Substitutions in a minibinder against a Geomicrobium DUF910 protein

The target was a DUF910 domain-containing protein from Geomicrobium.

Target sequence: MEDFKNVYDIRQFLMKYNSVIYTRDPITDLYLMEEELRALYDVKLIDPKRYMHGKLLLGREAERLQAEHNKKTNDMEEL

Starting binder sequence: SEARRQAIIEIFQSGPGYNNLRIEALSEKRQIKASGSTSAADRARLRELERILKQYRSDRRIYLLSLLQ

Predicted structure:
């Protein structure tokens, strides 16, 4: 149970620390989740390897969602 | 100071309220920055929102450290 497999695993892990992050903006959710992982890393409640893996997963999902948002915005402006 | 530390720990143990305050502060800060306003009132509000967010991070650290014993 050392490696996060996806964002869901990270969210479940953060809930153990009373970090329930649900906003109406999923990109904001990912930012807040990464901030919480950083806080756990800073106090050594998560080891560096696990932190870096979680950060990478959150970053990749944020990039994916940002790309989808940009495409949706550009499509609307073409109308 | 110890009474303050215990109060902070209890706030985080009692539910999501402080995290909700953090989320609301972040949302307002992003809205002001997106507006492009440089008014004195908006600058003062941004400073207060940043103070709230910094205080949350400091208080969160206190709580997380308490979990290490």
């Amino acid at each position: 149970m050392e490696d996060f497999k996806n964002v869901y695993d990270i969210r479940q892990f953060l809930m153990k620390y009373n970090s329930v992050i649900y906003t109406r903006d999923p990109i904001t959710d990912l930012y807040l989740m990464e901030e919480e992982l950083r806080a756990l890393y800073d106090v050594k409640l998560i080891d560096p390897k696990r932190y870096m893996h979680g950060k990478l997963l959150l970053g990749r999902e944020a990039e994916r969602l940002q790309a989808e948002h940009n495409k949706k915005t550009n499509d609307m402006e073409e109308l | 100071s110890e009474a303050r530390r215990q109060a902070i720990i209890e706030i985080f143990q009692s539910g999501p309220g402080y995290n909700n305050l953090r989320i609301e502060a972040l949302s307002e800060k992003r809205q002001i920055k997106a507006s492009g306003s440089t008014s004195a009132a908006d600058r003062a509000r941004l400073r207060e929102l940043e103070r709230i967010l910094k205080q949350y991070r400091s208080d969160r650290r206190i709580y997380l450290l308490s979990l290490l014993q």

Nothing was measured at the bench: every structure and every effect on binding was a model's prediction.

1. The predicted outcome of R60E for engagement of the target was a large loss. Arg60, on the binder's third helix, had formed a salt bridge with target Glu36 and a hydrogen bond to the backbone of target Tyr17. The variant could not be placed reliably on the target. Reversing the charge probably removed these interactions and set one carboxylate against another. The starting design remained the incumbent.

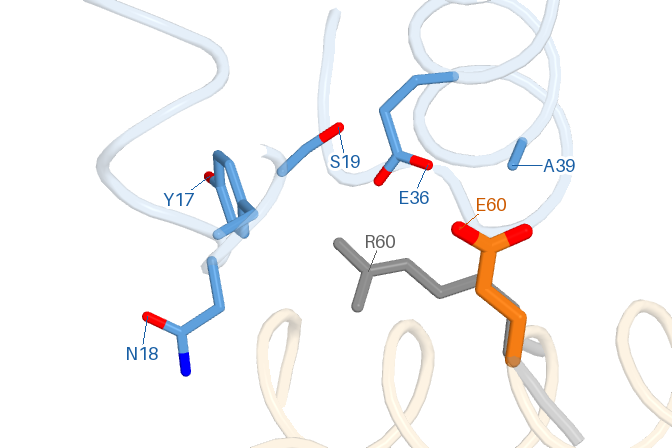
R60E laid onto the earlier design's pose near target Tyr17 and Glu36, with the old side chain gray, the new one orange and target residues blue. Only one of the repeated predictions is pictured each time, with dashes for its possible hydrogen bonds; a bond that most other predictions lack is treated as absent in the text.

2. Consider S27L, which was predicted to help binding. Ser27, on the binder's second helix, had made no lasting contact with the target, whereas leucine lay against target Thr23 and Thr28. Threonine offers a methyl group as well as a hydroxyl, and the longer, nonpolar side chain plausibly covered surface that serine could not reach. This variant became the incumbent.

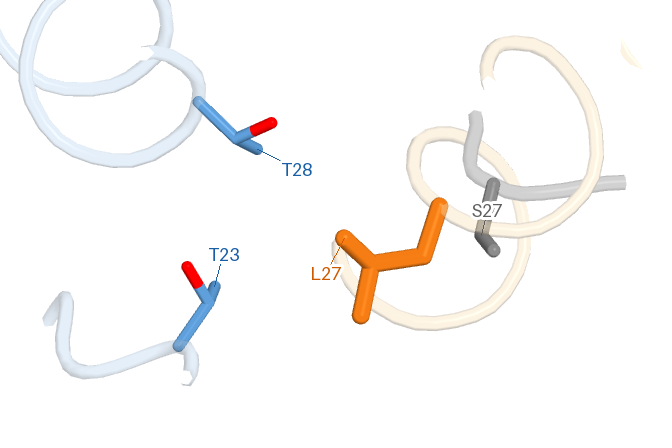
S27L beside target Thr23 and Thr28.

3. With Y56V and L67A, the modelled affinity was far lower than the incumbent's. On the binder's third helix, Tyr56 had only grazed target Glu36, while Leu67 had rested against target Tyr17 and Leu45. No dependable bound arrangement emerged. Both substitutions removed bulk, and valine is also a modest helix former, but the loss could not be assigned to either. Neither was kept.

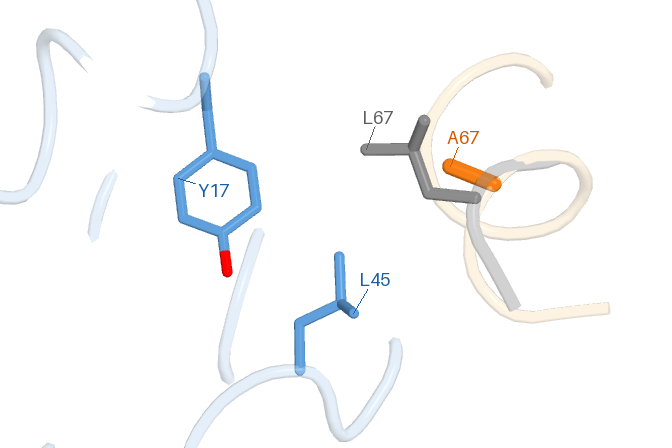
L67A laid onto the earlier design's pose, with target Tyr17 and Leu45.

4. When the binder carried R30Y, its predicted affinity fell. Arg30, on the second helix, had lain against target Thr28 and hydrogen-bonded to it, whereas tyrosine merely brushed target Tyr31. A salt bridge from binder Arg57 to target Glu35 also disappeared. The rigid ring apparently could not reproduce arginine's flexible polar reach, and Arg30 stayed.

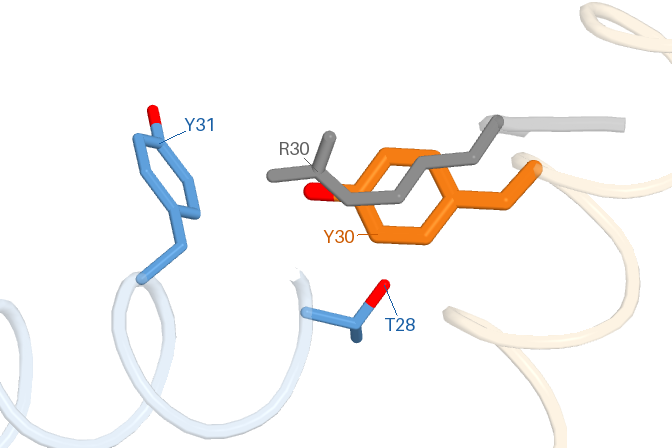
R30Y with target Thr28 and Tyr31.

5. The computed result of L26Y with L64S was a large loss of binding. Binder Leu26, on the second helix, had nestled against target Thr28, Tyr31 and Leu32, and binder Leu64, on the third, against target Ala39, Leu40, Val43 and Leu45. The variant's position on the target was uncertain. A small polar serine would poorly suit the latter, hydrophobic patch, although this pairing did not isolate its effect. The incumbent stood.

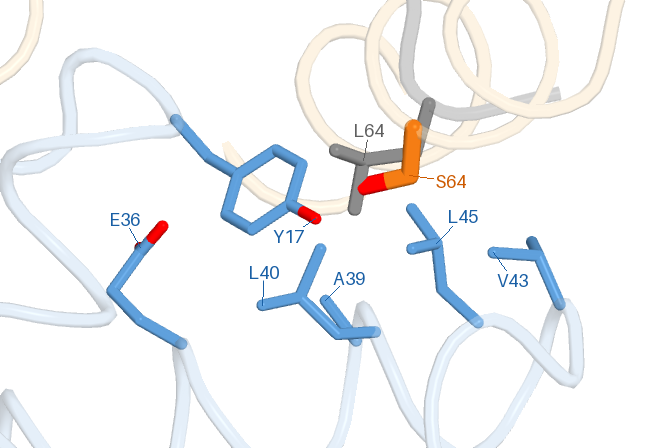
L64S with target residues including Ala39, Leu40, Val43 and Leu45.

6. Next came N19F with R30Y, a pair predicted to hurt binding. Asn19, on the binder's second helix, had hydrogen-bonded to the backbone of Val20 in a target loop, and binder Arg30 to target Thr28. The modelled complex was too uncertain to interpret. A phenylalanine side chain cannot make asparagine's hydrogen bond, but R30Y had been unfavorable alone, so the share due to N19F was unclear. Both were dropped.

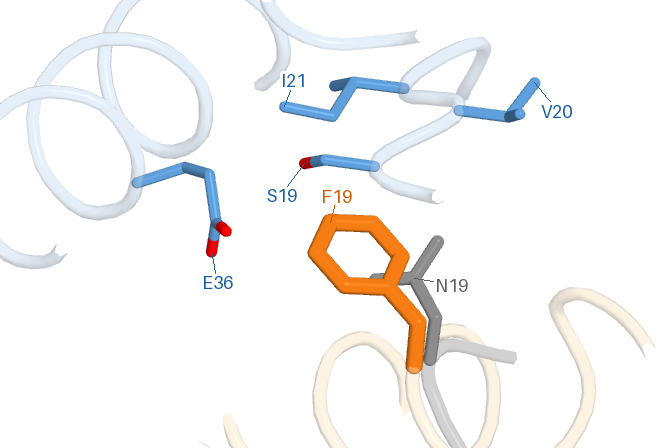
N19F near target Ser19, Val20, Ile21 and Glu36.

7. For R60K with L67W, the computed affinity was lower than the incumbent's. Binder Lys60 kept the salt bridge to target Glu36 but hydrogen-bonded to target Ser19 in place of the Tyr17 backbone. Binder Trp67 still met target Tyr17 but no longer Leu45. Elsewhere, binder Arg22 gained a salt bridge to target Glu36, and binder Tyr63 a hydrogen bond to target Asn18. Preserving charge and hydrophobic character was seemingly not enough, perhaps because shape mattered at one or both sites. Neither substitution was retained.

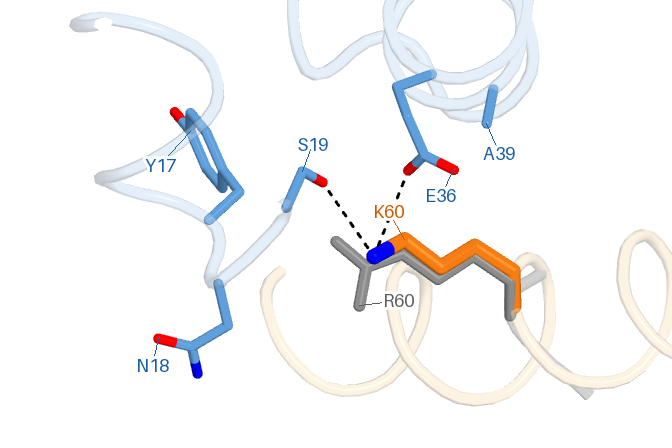
R60K with target residues including Tyr17, Ser19 and Glu36.

8. Once the binder carried R22K and L64P, its predicted affinity fell steeply. Arg22, on the second helix, had leaned on target Leu32, hydrogen-bonded to its backbone and paired with target Glu35. Binder Leu64 had covered the hydrophobic patch around target Leu40. No trustworthy complex was obtained. Proline lacks a backbone amide hydrogen and may have disrupted the third helix, though the shorter lysine could also have contributed. The incumbent was unchanged.

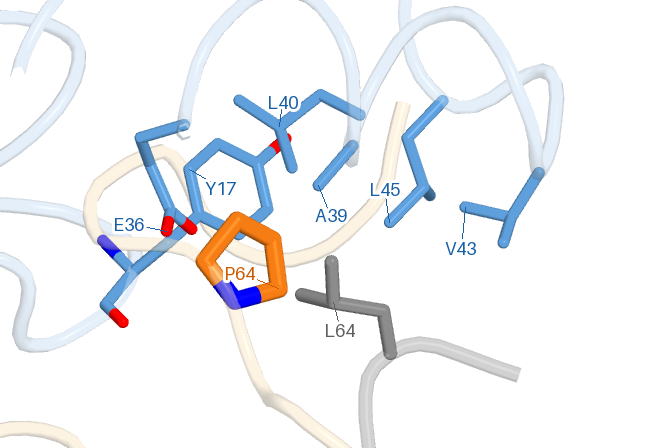
L64P laid onto the earlier design's pose, near target Ala39, Leu40, Val43 and Leu45.

9. The predicted outcome of L26F for engagement of the target was an improvement. Binder Phe26 met the same target residues as leucine had: Thr28, Tyr31 and Leu32. With no new partner to explain the gain, a reasonable inference was that the broad aromatic ring covered this stretch of target helix more fully. The variant, carrying S27L and L26F, became the incumbent.

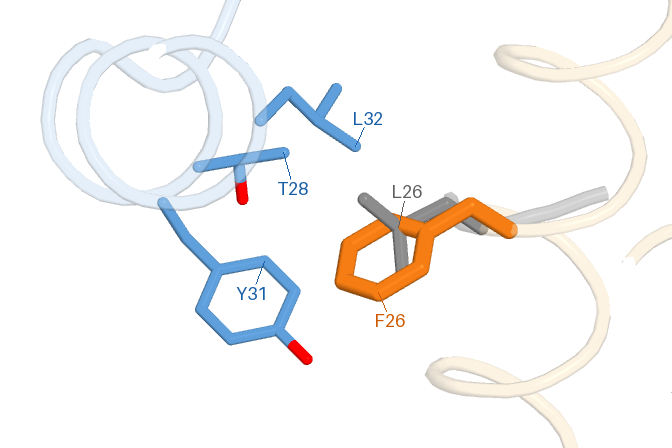
L26F against target Thr28, Tyr31 and Leu32.

10. Consider F26Y, which left predicted binding about the same. Binder Tyr26 also sat against target Thr28, Tyr31 and Leu32. The ring appeared to be the useful feature, and the added hydroxyl brought neither evident benefit nor penalty. The incumbent kept Phe26.

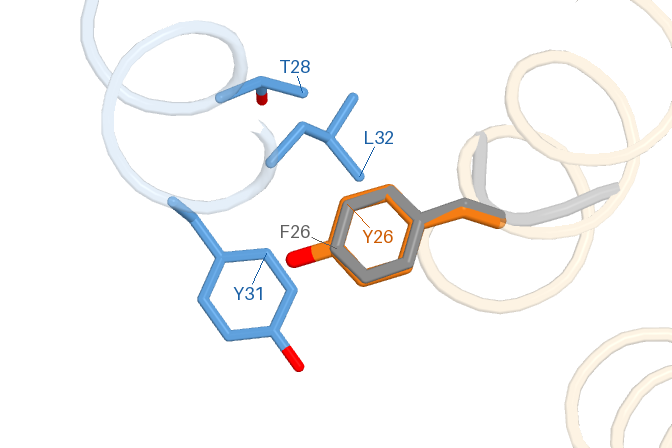
F26Y against target Thr28, Tyr31 and Leu32.

11. The Y56R variant's modelled affinity was far below the incumbent's. Binder Tyr56 had made only glancing contact with target Glu36, yet with arginine there the binder had no well-defined placement, despite the prospect of pairing opposite charges. So slight a contact did not explain the loss. The ring may instead have supported the binder's own fold or positioned its neighbors. Tyr56 stayed.

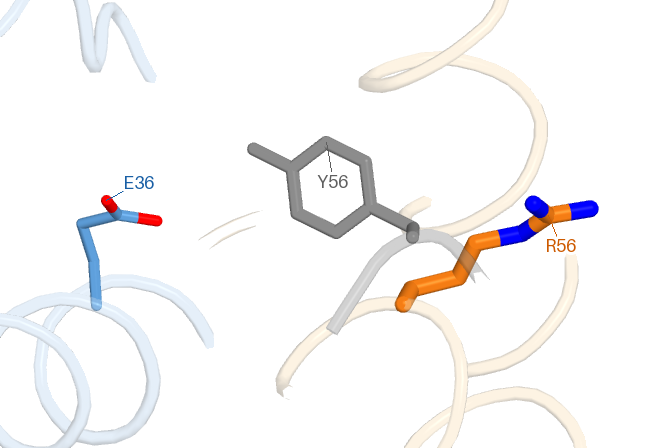
Y56R near target Glu36.

12. When the binder carried R30L and L64F, its computed affinity dropped sharply. Binder Arg30 had formed a salt bridge with target Asp25 and a hydrogen bond with target Thr28, whereas leucine scarcely reached that threonine. Binder Phe64 retained target Ala39 and Leu40 but lost Val43 and Leu45. Binder Arg60 also lost its bond to the target's Tyr17 backbone, while binder Arg22 settled against target Leu32. Removing the polar interactions at position 30 was a plausible cost, but the two effects were not separated. Neither substitution was kept.

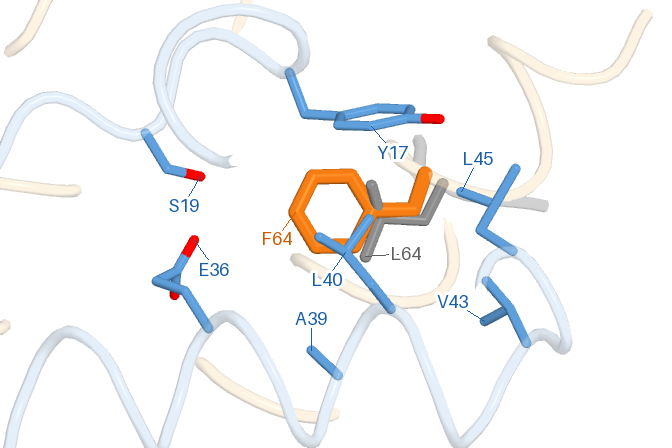
L64F with target residues including Ala39, Leu40, Val43 and Leu45.

13. The predicted result of L64M was a large loss of binding. Binder Met64 touched target Ala39 and Leu40 but, unlike leucine, not Val43 or Leu45. Binder Arg22 gained contact with target Leu32, and binder Arg60 a hydrogen bond to target Ser19. The flexible, unbranched methionine may have seated less firmly than leucine, although the contacts alone did not account for so large an effect. Leu64 was retained.

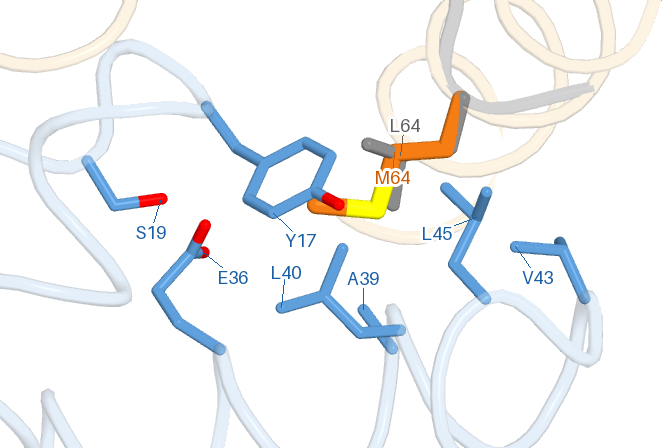
L64M with target residues including Ala39, Leu40, Val43 and Leu45.

14. Next came P16G, which made little difference to predicted binding. Neither proline nor glycine at this site, early in the binder's second helix, was in sustained contact with the target. Any added backbone freedom was apparently tolerated, and the incumbent kept Pro16.

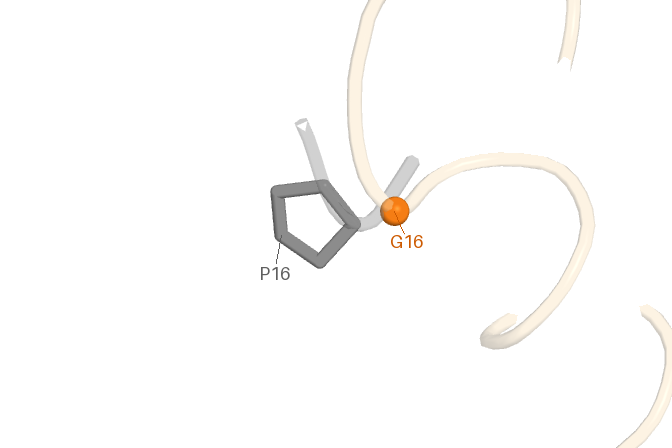
P16G, with no target residue close enough to be drawn.

15. With I23N and L65G, the modelled affinity was higher than the incumbent's. On the binder's second helix, Asn23 preserved isoleucine's contact with target Leu32 and added a hydrogen bond to the backbone of target Val20. On the third, Gly65 gave up most of leucine's contact with target Val43. Binder Arg22, Phe26 and Arg30 gained packing against target Leu32, Glu35 and Thr28, respectively. Meanwhile, Arg22 lost its salt bridge to target Glu35, and binder Leu64 lost contact with target Val43 and Leu45. The new hydrogen bond and a closer fit of the second helix may have outweighed these losses, but neither substitution was tested alone. Both passed into the new incumbent.

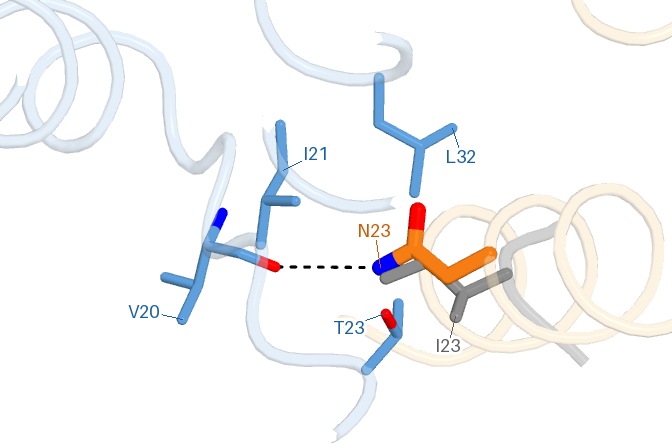
I23N among target Val20, Ile21, Thr23 and Leu32.

16. When the binder carried E50K, its predicted affinity held about steady. Position 50, on the third helix, had no persistent target contact with either side chain, which probably explained why even a charge reversal mattered little. Glu50 stayed.

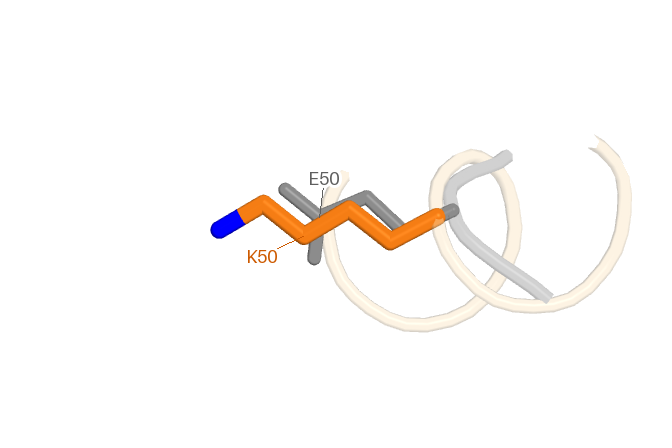
E50K, with no target residue close enough to be drawn.

17. The computed outcome of L27M with R57M was a large loss of binding. Binder Met27 reached target Thr23 and Asp25 as well as Thr28, which leucine had already touched. On the binder's third helix, Met57 lay against target Glu35, which arginine had only skimmed. Binder Arg22 regained its salt bridge to that glutamate, while binder Phe26 lost contact with it. These changes did not readily explain the result, though removing a positive charge near an acidic surface may have contributed. The incumbent stood.

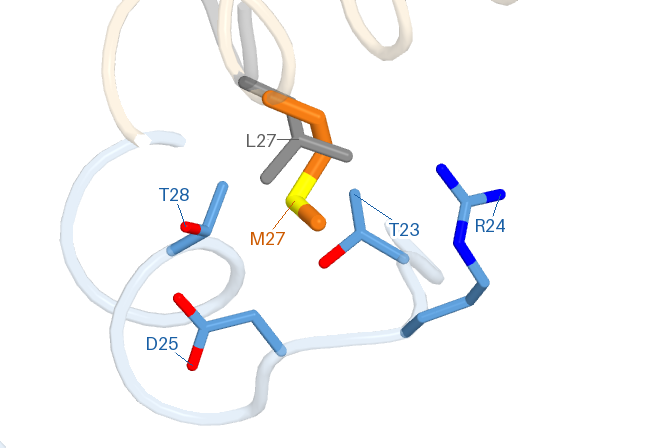
L27M beside target Thr23, Arg24, Asp25 and Thr28.

18. Consider Y56F with L64F, which together left predicted binding about the same. Binder Phe56 grazed target Glu36 as tyrosine had, and binder Phe64 added target Val43 to leucine's partners Tyr17, Ala39 and Leu40. Binder Asn19 moved its hydrogen bond from the backbone of target Val20 to that of Asn18, and binder Arg57 gained a salt bridge to target Glu35. Binder Arg60 lost its bond to the target's Tyr17 backbone, and binder Arg61 no longer lay near the like charge of target Arg38. Gains and losses may have cancelled, and neither substitution was adopted.

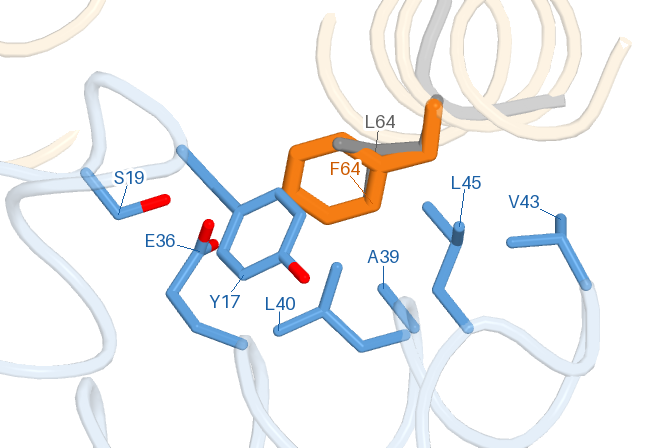
L64F with target residues including Tyr17, Ala39, Leu40 and Val43.

19. For L64F with G65M, the modelled affinity was about equal to the incumbent's. Binder Phe64 extended beyond target Tyr17, Ala39 and Leu40 to Val43 and Leu45, and binder Met65 also rested on Val43. Binder Arg22 gained packing against target Glu36. Binder Arg61 escaped the nearby charge of target Arg38 but lost its packing against target Ala39 and Asp42. Wider coverage of the hydrophobic patch brought no clear net gain, possibly because of that exchange, and the incumbent remained.

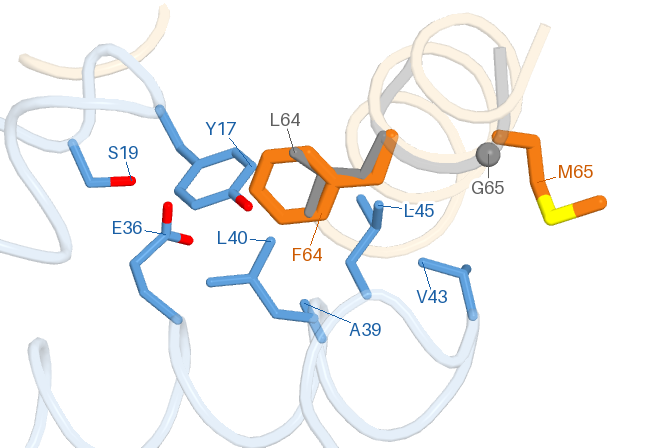
L64F and G65M with target residues including Tyr17, Ala39, Leu40, Val43 and Leu45.

The best design overall was variant 15, which carried I23N, L26F, S27L and L65G. Its predicted binding was far better than that of the starting design, and its interface was modelled with confidence.

Final binder sequence: SEARRQAIIEIFQSGPGYNNLRNEAFLEKRQIKASGSTSAADRARLRELERILKQYRSDRRIYLGSLLQ

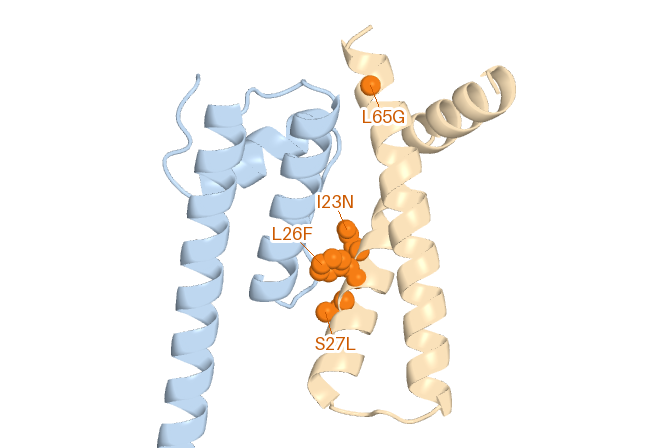
The whole final complex, with the target pale blue, the binder pale orange and the side chains that differ from the start as orange spheres.

On the binder's second helix, the predictions favored nonpolar packing flanked by polar anchors. Position 26 did best with an aromatic ring, phenylalanine or tyrosine, against target Thr28, Tyr31 and Leu32, and position 27 with leucine beside target Thr28. In the best design, binder Asn19 and Asn23 both hydrogen-bonded to the backbone of target Val20, although the benefit of Asn23 was seen only together with Gly65. Binder Arg22 paired with target Glu36, and binder Arg30 engaged target Asp25 and Thr28.

On the third helix, the predictions favored Arg60 facing target Glu36 and an aromatic residue at position 56, despite its marginal target contact. Binder Leu64, Leu67 and Leu68 together covered target Tyr17, Ala39, Leu40 and Leu45. Binder Arg61 formed a salt bridge with target Asp42, though like Leu68 it was never varied. Phenylalanine at position 64 depended on context: it was tolerated in two pairings made from the best design, but belonged to a much poorer variant earlier, alongside R30L. Binder positions 16 and 50 accepted the substitutions tried.

The clearest things to avoid in the binder, each predicted to weaken binding on its own, were glutamate at position 60, arginine at 56, methionine at 64 and tyrosine at 30. Serine or proline at 64, alanine or tryptophan at 67, and methionines at 27 and 57 were also suspect, on the weaker evidence of paired substitutions. Overall, the predictions favored side chains of suitable shape and charge over those that merely touched more of the target.